Redesigning a minibinder against a bacterial DUF86 domain-containing protein

The target was a bacterial DUF86 domain-containing protein: MPIDREVLVRKSSLIAEDLVRLRPLAELPADDYLSRVDAQLATERLLERMIGRMLDVNYHVAVELGGTAPRDFFESFLRMVELKALPPDFARQIAHAAGLRNRLAHEYNDIDPRLVHAAARRALVDIPAYLDHLHQFLETV

The starting binder had 64 residues: MKKTFAEKREELGKRFNKELNQAEEETKGKSSKAYSEATDKVFQKMQKEVAILQNEKKIEEALQ

A model of the two together, with the target as the first chain:
Amino acid sequence: MPIDREVLVRKSSLIAEDLVRLRPLAELPADDYLSRVDAQLATERLLERMIGRMLDVNYHVAVELGGTAPRDFFESFLRMVELKALPPDFARQIAHAAGLRNRLAHEYNDIDPRLVHAAARRALVDIPAYLDHLHQFLETV
Amino acid sequence: MKKTFAEKREELGKRFNKELNQAEEETKGKSSKAYSEATDKVFQKMQKEVAILQNEKKIEEALQ
């Protein structure tokens, strides 16, 4: 067995669970989101967790099927394209969106909450699509 | 010396993150329900702490 499906299914279910919590926060009107510190803190942490779990999934798949670890977040998505787990245009899209969010958090203490809210709304589309591609891929290996 | 709202917000955020990490570690290898319940408690605690902080700010602004 070259890949441990049980581990990947569990990681994806944790991502899905965080997505359930994220949805009502992402769907808040912008003014409501900006006035609620609890929504901001929750959204920031949920996005960080889901991004980190996607990286863990990408890493696991790349090592198990490709034999080498990706060097960084962007390479992890390129490796998923090479293994045919993700379409190239989608992988580029989600890697740029998630990587920009990570880079801003690392380089600046105060991230614009409007940008975080927009990222959360984007995640409602991108994360389910990522999980769908992953699960379809796992059926073929 | 009284901490600013921004400093209190930052401390609350750090505590919230730490407690979420602890909840994940404590439920590692346990059911999805155990993970969800532990996580819910951390979110609920954070929401209560934020409500107190934001209400204090609102009262202070009204008194000025």

The site was a helical face of the target, with a nonpolar patch formed by Val37, Leu41, Ala42 and Leu46, and a charged region that included Glu17, Arg21, Arg49 and Arg53. The binder laid two helices across it. None of these binders was made or assayed, so every structure and binding effect is a prediction. Each mutant was built on, and compared with, the best design up to that point, called the reference.

1. The first mutant had glutamate in place of Phe5, valine in place of Arg9 and leucine in place of Ser36. Phe5 had grazed target Val37; Arg9 had touched Val37, hydrogen-bonded to Gln40 and paired with Glu44; Ser36 had hydrogen-bonded to target Arg21. Predicted affinity decreased sharply. No reliable binding arrangement emerged. Lost polar contacts may have mattered, but the swaps could not be judged separately.

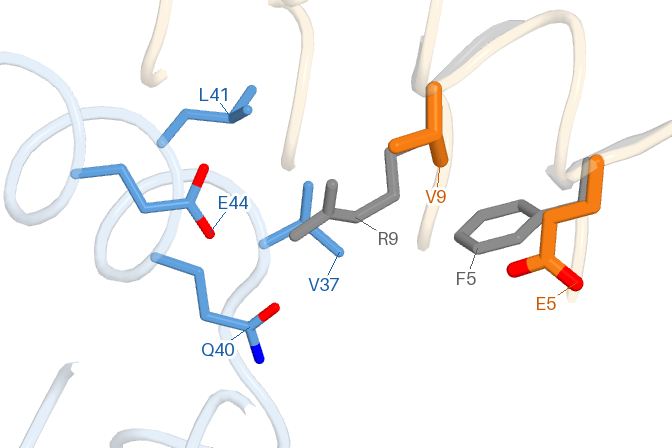
Valine in place of Arg9 and glutamate in place of Phe5, overlaid on the reference pose near target Val37, Gln40 and Glu44, with old side chains gray, new ones orange and target residues blue. Throughout, dashed lines are the polar contacts of just the one model drawn; only those that persist from model to model count as bonds in the text.

2. Next came proline in place of Ser32, which had brushed target Glu17 from the start of the second helix. This mutant scored above the starting design and became the reference. Pro32 rested against target Ser13, and binder Thr27 and Lys30 gained backbone hydrogen bonds to target Arg10, although Arg9 lost its salt bridge. Proline often suits the start of a helix, and its ring may have offered useful nonpolar surface.

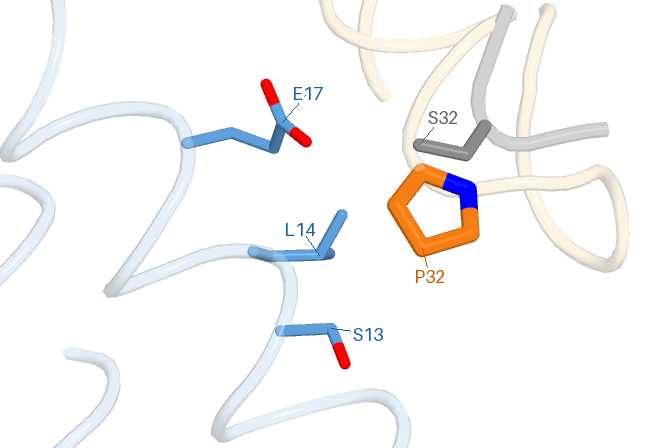
Proline in place of Ser32, beside target Ser13, Leu14 and Glu17.

3. This mutant combined proline in place of Gly13 with leucine in place of both Phe16 and Val50. Gly13 had skimmed target Leu41, Phe16 had covered Leu41, Ala42 and Arg45, and Val50 had met Val37 and Asp38. The set was predicted to weaken binding greatly, and the binder could not be confidently placed. A proline in mid-helix was a plausible cause, though it was never tried alone.

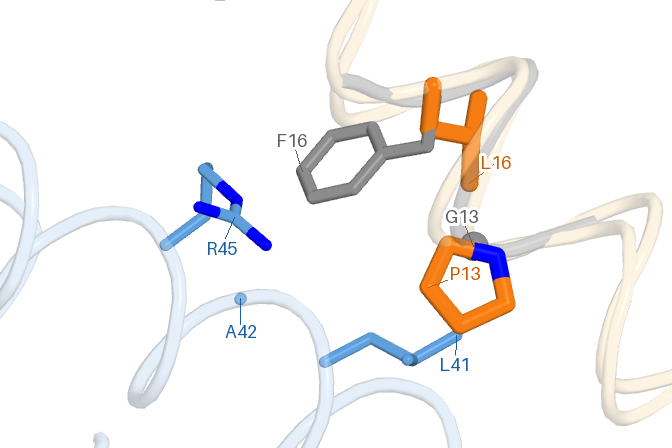
Leucine in place of Phe16 and proline in place of Gly13, overlaid on the reference pose near target Leu41, Ala42 and Arg45.

4. Leucine went in place of Gln54, which had leaned on target Val37 from late in the second helix. The mutant scored far below the reference, with no dependable pose. Leucine would ordinarily suit a valine neighbor, so that contact did not explain the loss.

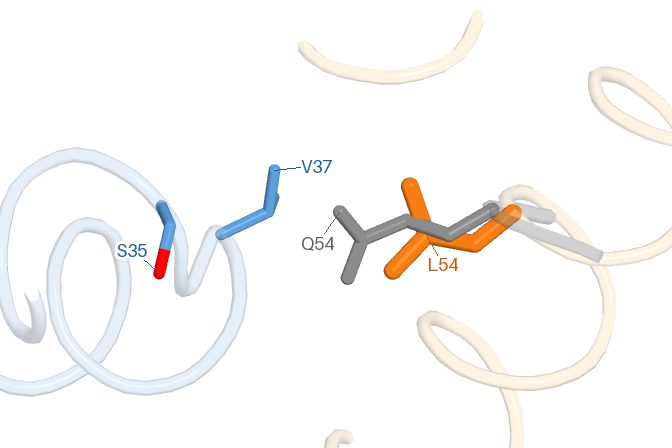
Leucine in place of Gln54, near target Ser35 and Val37.

5. In the first helix, threonine stood in place of Arg9, which had touched target Val37 and hydrogen-bonded to Gln40. The swap was expected to hurt badly. The complex was too uncertain to interpret, but a short, branched side chain probably lacked the reach and suited the helix less well.

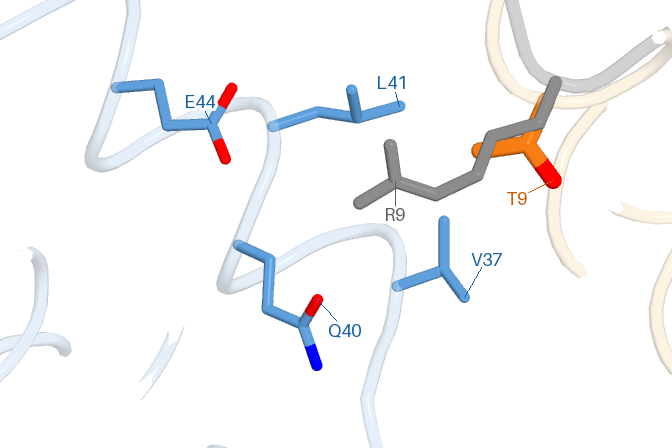
Threonine in place of Arg9, with target Val37, Gln40, Leu41 and Glu44.

6. Methionine in place of Gly13 came with tyrosine in place of Pro32 and lysine in place of Gln47. Their target partners had been Leu41, only faintly, then Ser13 and Asp38, respectively. Predicted affinity decreased steeply, and no convincing pose remained. Added bulk at position 13 or 32 might have crowded the interface, but no single swap could be blamed.

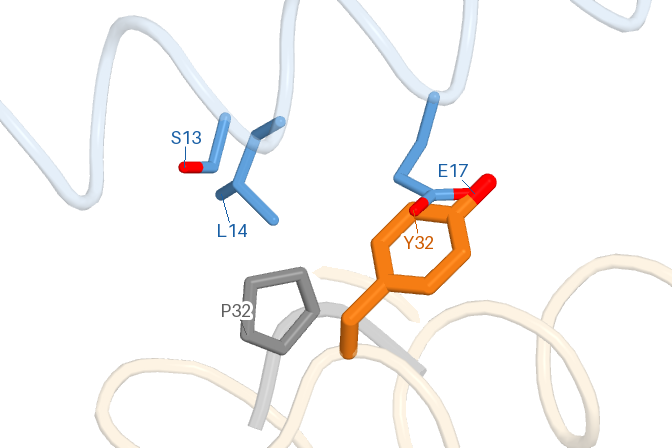
Tyrosine in place of Pro32, overlaid on the reference pose beside target Ser13, Leu14 and Glu17.

7. Isoleucine was tried in place of Pro32, which had rested on target Ser13. This was predicted to strengthen binding, and the swap was carried forward. Ile32 spread across target Arg10, Ser13, Leu14 and Glu17, while binder Ser36 gained a hydrogen bond to Glu17 and binder Glu10 reached target Tyr108. The larger aliphatic side chain apparently covered this surface more fully.

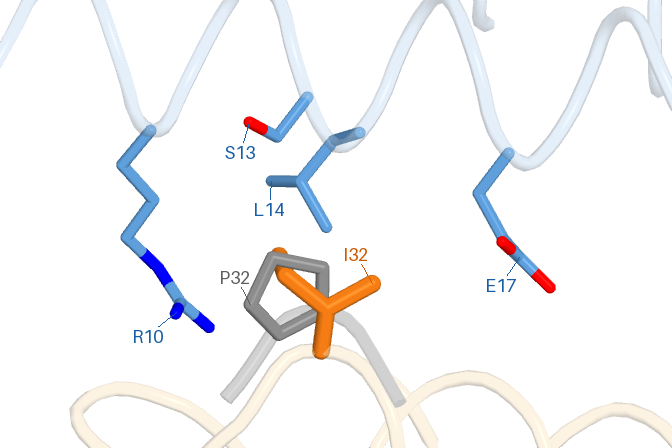
Isoleucine in place of Pro32, with target Arg10, Ser13, Leu14 and Glu17.

8. Here the binder carried isoleucine in place of Leu12, phenylalanine in place of Gly13 and aspartate in place of Ser31. Leu12 and Gly13 had only brushed target Leu41, as Ser31 had target Arg10. The mutant scored far below the reference and could not be positioned reliably. A ring where glycine had been was one suspect among the swaps.

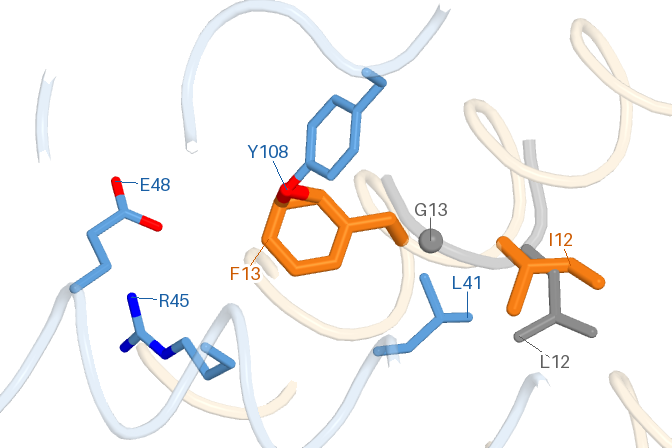
Phenylalanine in place of Gly13 and isoleucine in place of Leu12, near target Leu41, Arg45, Glu48 and Tyr108.

9. In the binder's loop, arginine went in place of Lys30, which had made a backbone hydrogen bond to target Arg10. Predicted affinity was essentially unchanged, and the reference stayed. The bond persisted, presumably because it did not depend on which basic side chain was present.

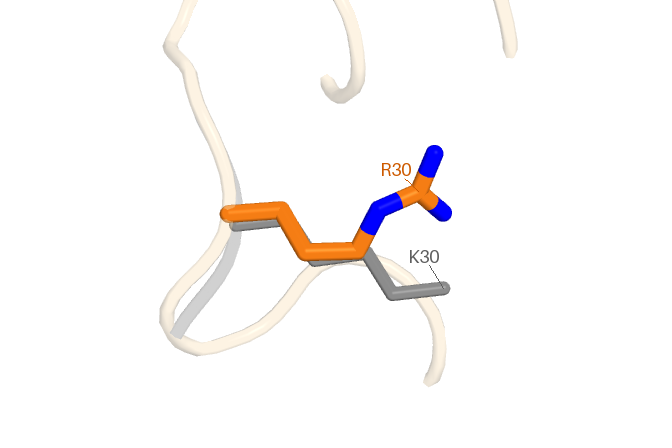
Arginine in place of Lys30, with no target residue near enough to draw.

10. Arginine was then put in place of Glu24, which had formed salt bridges with target Arg49 and Arg53. The swap was expected to hurt severely. No trustworthy pose was found, probably because reversing the charge turned attraction to those arginines into repulsion.

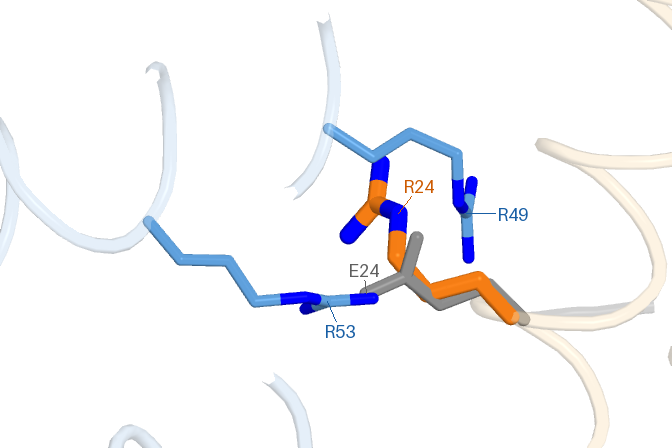
Arginine in place of Glu24, overlaid on the reference pose beside target Arg49 and Arg53.

11. This mutant had lysine in place of Arg9, isoleucine in place of Leu12 and leucine in place of Phe16. Arg9 had engaged target Val37 and Gln40, Leu12 had grazed Leu41, and Phe16 had covered Leu41, Ala42 and Arg45. Predicted affinity increased, and all three swaps entered the reference. Each new side chain lay against target Leu41, with Lys9 also touching Val37 and Leu16 touching Arg45. A better shared fit around Leu41 was the likely reason, though no swap earned individual credit. Ile12 and Leu16 had each appeared in a losing mutant, which showed why a failed combination need not rule out its parts.

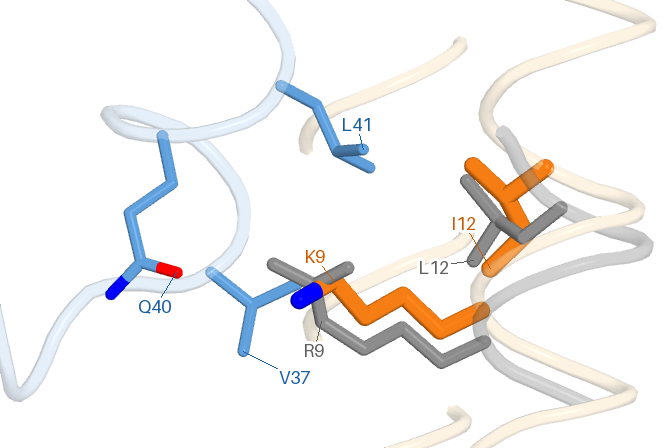
Lysine in place of Arg9 and isoleucine in place of Leu12, with target Val37, Gln40 and Leu41.

12. Glutamate in place of Asn17 accompanied lysine in place of Tyr35 and isoleucine in place of Met46. Asn17 had touched target Arg45; Tyr35 had lain on Leu14, Glu17 and Asp18, hydrogen-bonding to Asp18 and Arg53; Met46 had spanned Asp38, Leu41 and Ala42. Together the swaps were predicted to weaken binding greatly. Glu17 of the binder still touched Arg45 but sat near target Glu48, Lys35 approached target Arg10, and Ile46 held no lasting contact. Like charges and lost packing probably both contributed.

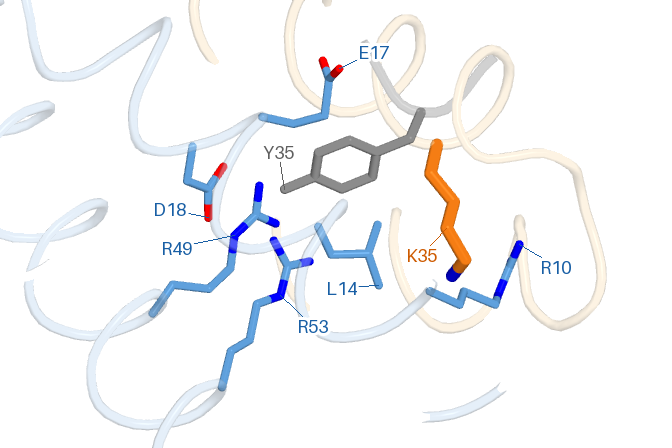
Lysine in place of Tyr35, among target Arg10, Leu14, Glu17, Asp18 and Arg53.

13. Histidine went in place of Glu24, the salt-bridge partner of target Arg49 and Arg53. The mutant scored below the reference. His24 hydrogen-bonded to Arg53, but the salt bridges were gone, and binder Leu20 and Asn21 lost hold of Arg49. Taken with the arginine swap, this suggested that the negative charge itself mattered.

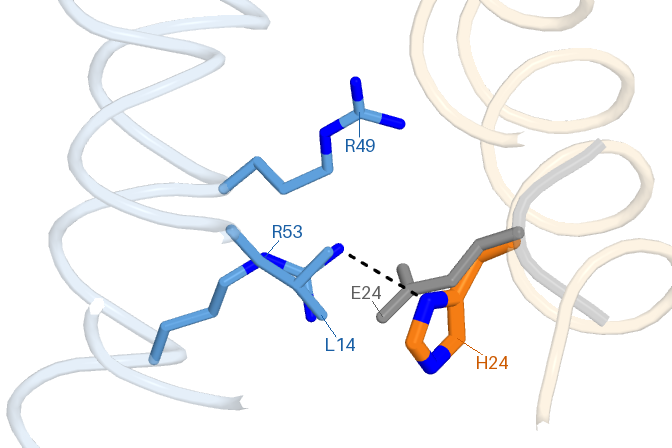
Histidine in place of Glu24, near target Leu14, Arg49 and Arg53.

14. Glutamate was tried in place of Gly13, which had made only glancing contact with target Leu41. A large decrease in predicted affinity followed, with no credible pose. Nearby target Glu44 may have repelled the acid, but every mutant that replaced this glycine had fared badly, so a lack of room was also plausible.

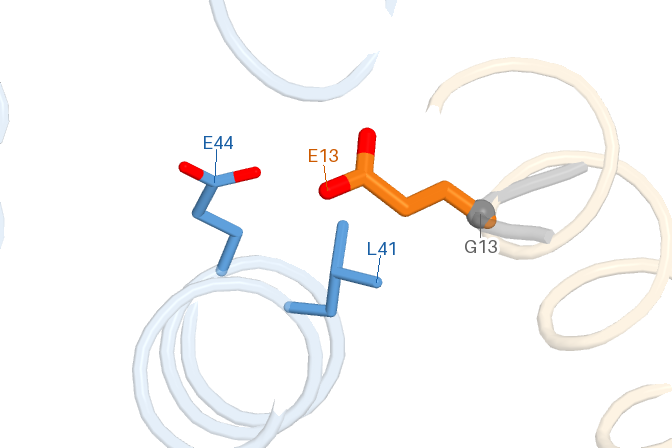
Glutamate in place of Gly13, overlaid on the reference pose near target Leu41 and Glu44.

15. Phenylalanine stood in place of Met46, which had nestled against target Asp38, Leu41 and Ala42. This mutant scored far below the reference. Phe46 kept only Leu41, and binder Leu16 lost its own contact with that residue. The rigid ring seemed unable to follow a surface that flexible methionine had fitted.

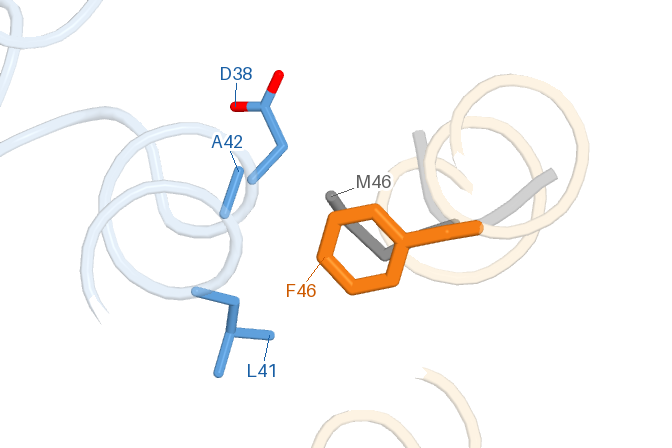
Phenylalanine in place of Met46, beside target Asp38, Leu41 and Ala42.

16. Leucine went in place of both Lys14 and Gln47, with threonine in place of Asn21. Lys14 had lacked a stable target partner, Gln47 had touched target Asp38, and Asn21 had hydrogen-bonded to target Arg49. The combination was expected to hurt. Leu14 stayed clear of the target and Leu47 still met Asp38, while Thr21 scarcely reached Arg49. The lost hydrogen bond was a reasonable explanation, though not an isolated one.

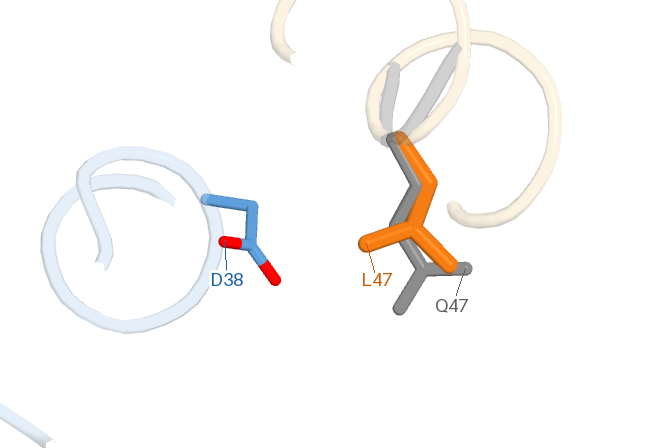
Leucine in place of Gln47, next to target Asp38.

17. Arginine in place of Lys14 was joined by tyrosine in place of Thr39 and leucine in place of Gln54. Lys14 had held no regular contact, Thr39 had hydrogen-bonded to target Arg21, and Gln54 had touched target Val37. Predicted affinity decreased sharply. Tyr39 bonded to target Arg49 instead, while neither Arg14 nor Leu54 engaged the target steadily. Leu54 had been damaging alone and might have accounted for the loss, leaving the tyrosine's effect unknown.

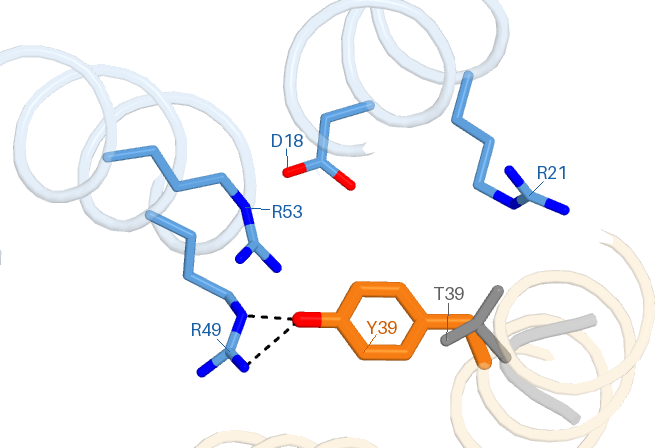
Tyrosine in place of Thr39, among target Asp18, Arg21, Arg49 and Arg53.

18. Arginine was tried by itself in place of Lys14, which had no lasting contact with the target. The mutant scored about level with the reference and was not kept. Arg14 likewise found no partner, suggesting that the previous mutant's loss came from its other swaps.

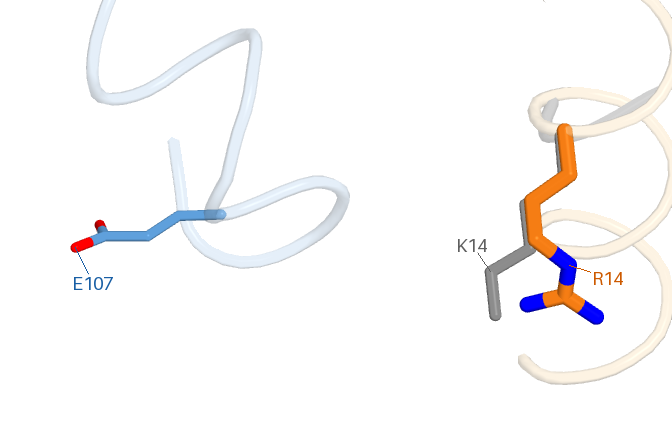
Arginine in place of Lys14, with target Glu107.

The best design was mutant 11, which carried Lys9, Ile12, Leu16 and Ile32. Its predicted binding was far better than that of the starting design, and its interface was modelled with confidence.

Its sequence was: MKKTFAEKKEEIGKRLNKELNQAEEETKGKSIKAYSEATDKVFQKMQKEVAILQNEKKIEEALQ

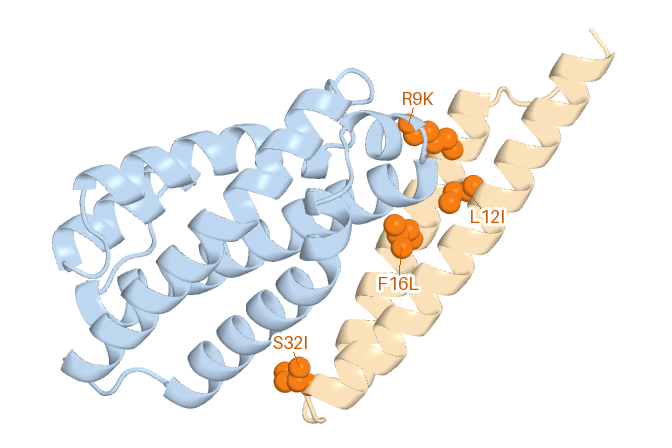
The whole final complex, with the target pale blue, the binder pale orange and side chains changed from the start as orange spheres.

Around target Val37 and Leu41, the predictions favored a long side chain at binder position 9 and aliphatic packing nearby, supplied together by Lys9, Ile12 and Leu16. They also favored keeping tiny Gly13, flexible Met46 and polar Gln54. Binder Phe43 and Val50 completed the packing on the nonpolar patch, although Phe43 was never varied and Val50 never alone.

In the charged region, they favored isoleucine at binder position 32, against target Ser13, Leu14 and Glu17, and an acid at position 24, facing target Arg49 and Arg53. Binder Asn21 and Tyr35 added hydrogen bonds to those arginines, while Ser36, Thr39 and Asp40 held target Arg21, though their separate contributions were not established. The changes to avoid were removing the negative charge at 24, shortening 9 to a branched residue, replacing Gly13, and putting phenylalanine at 46 or leucine at 54. Exchanging lysine for arginine at 14 or 30 made little predicted difference.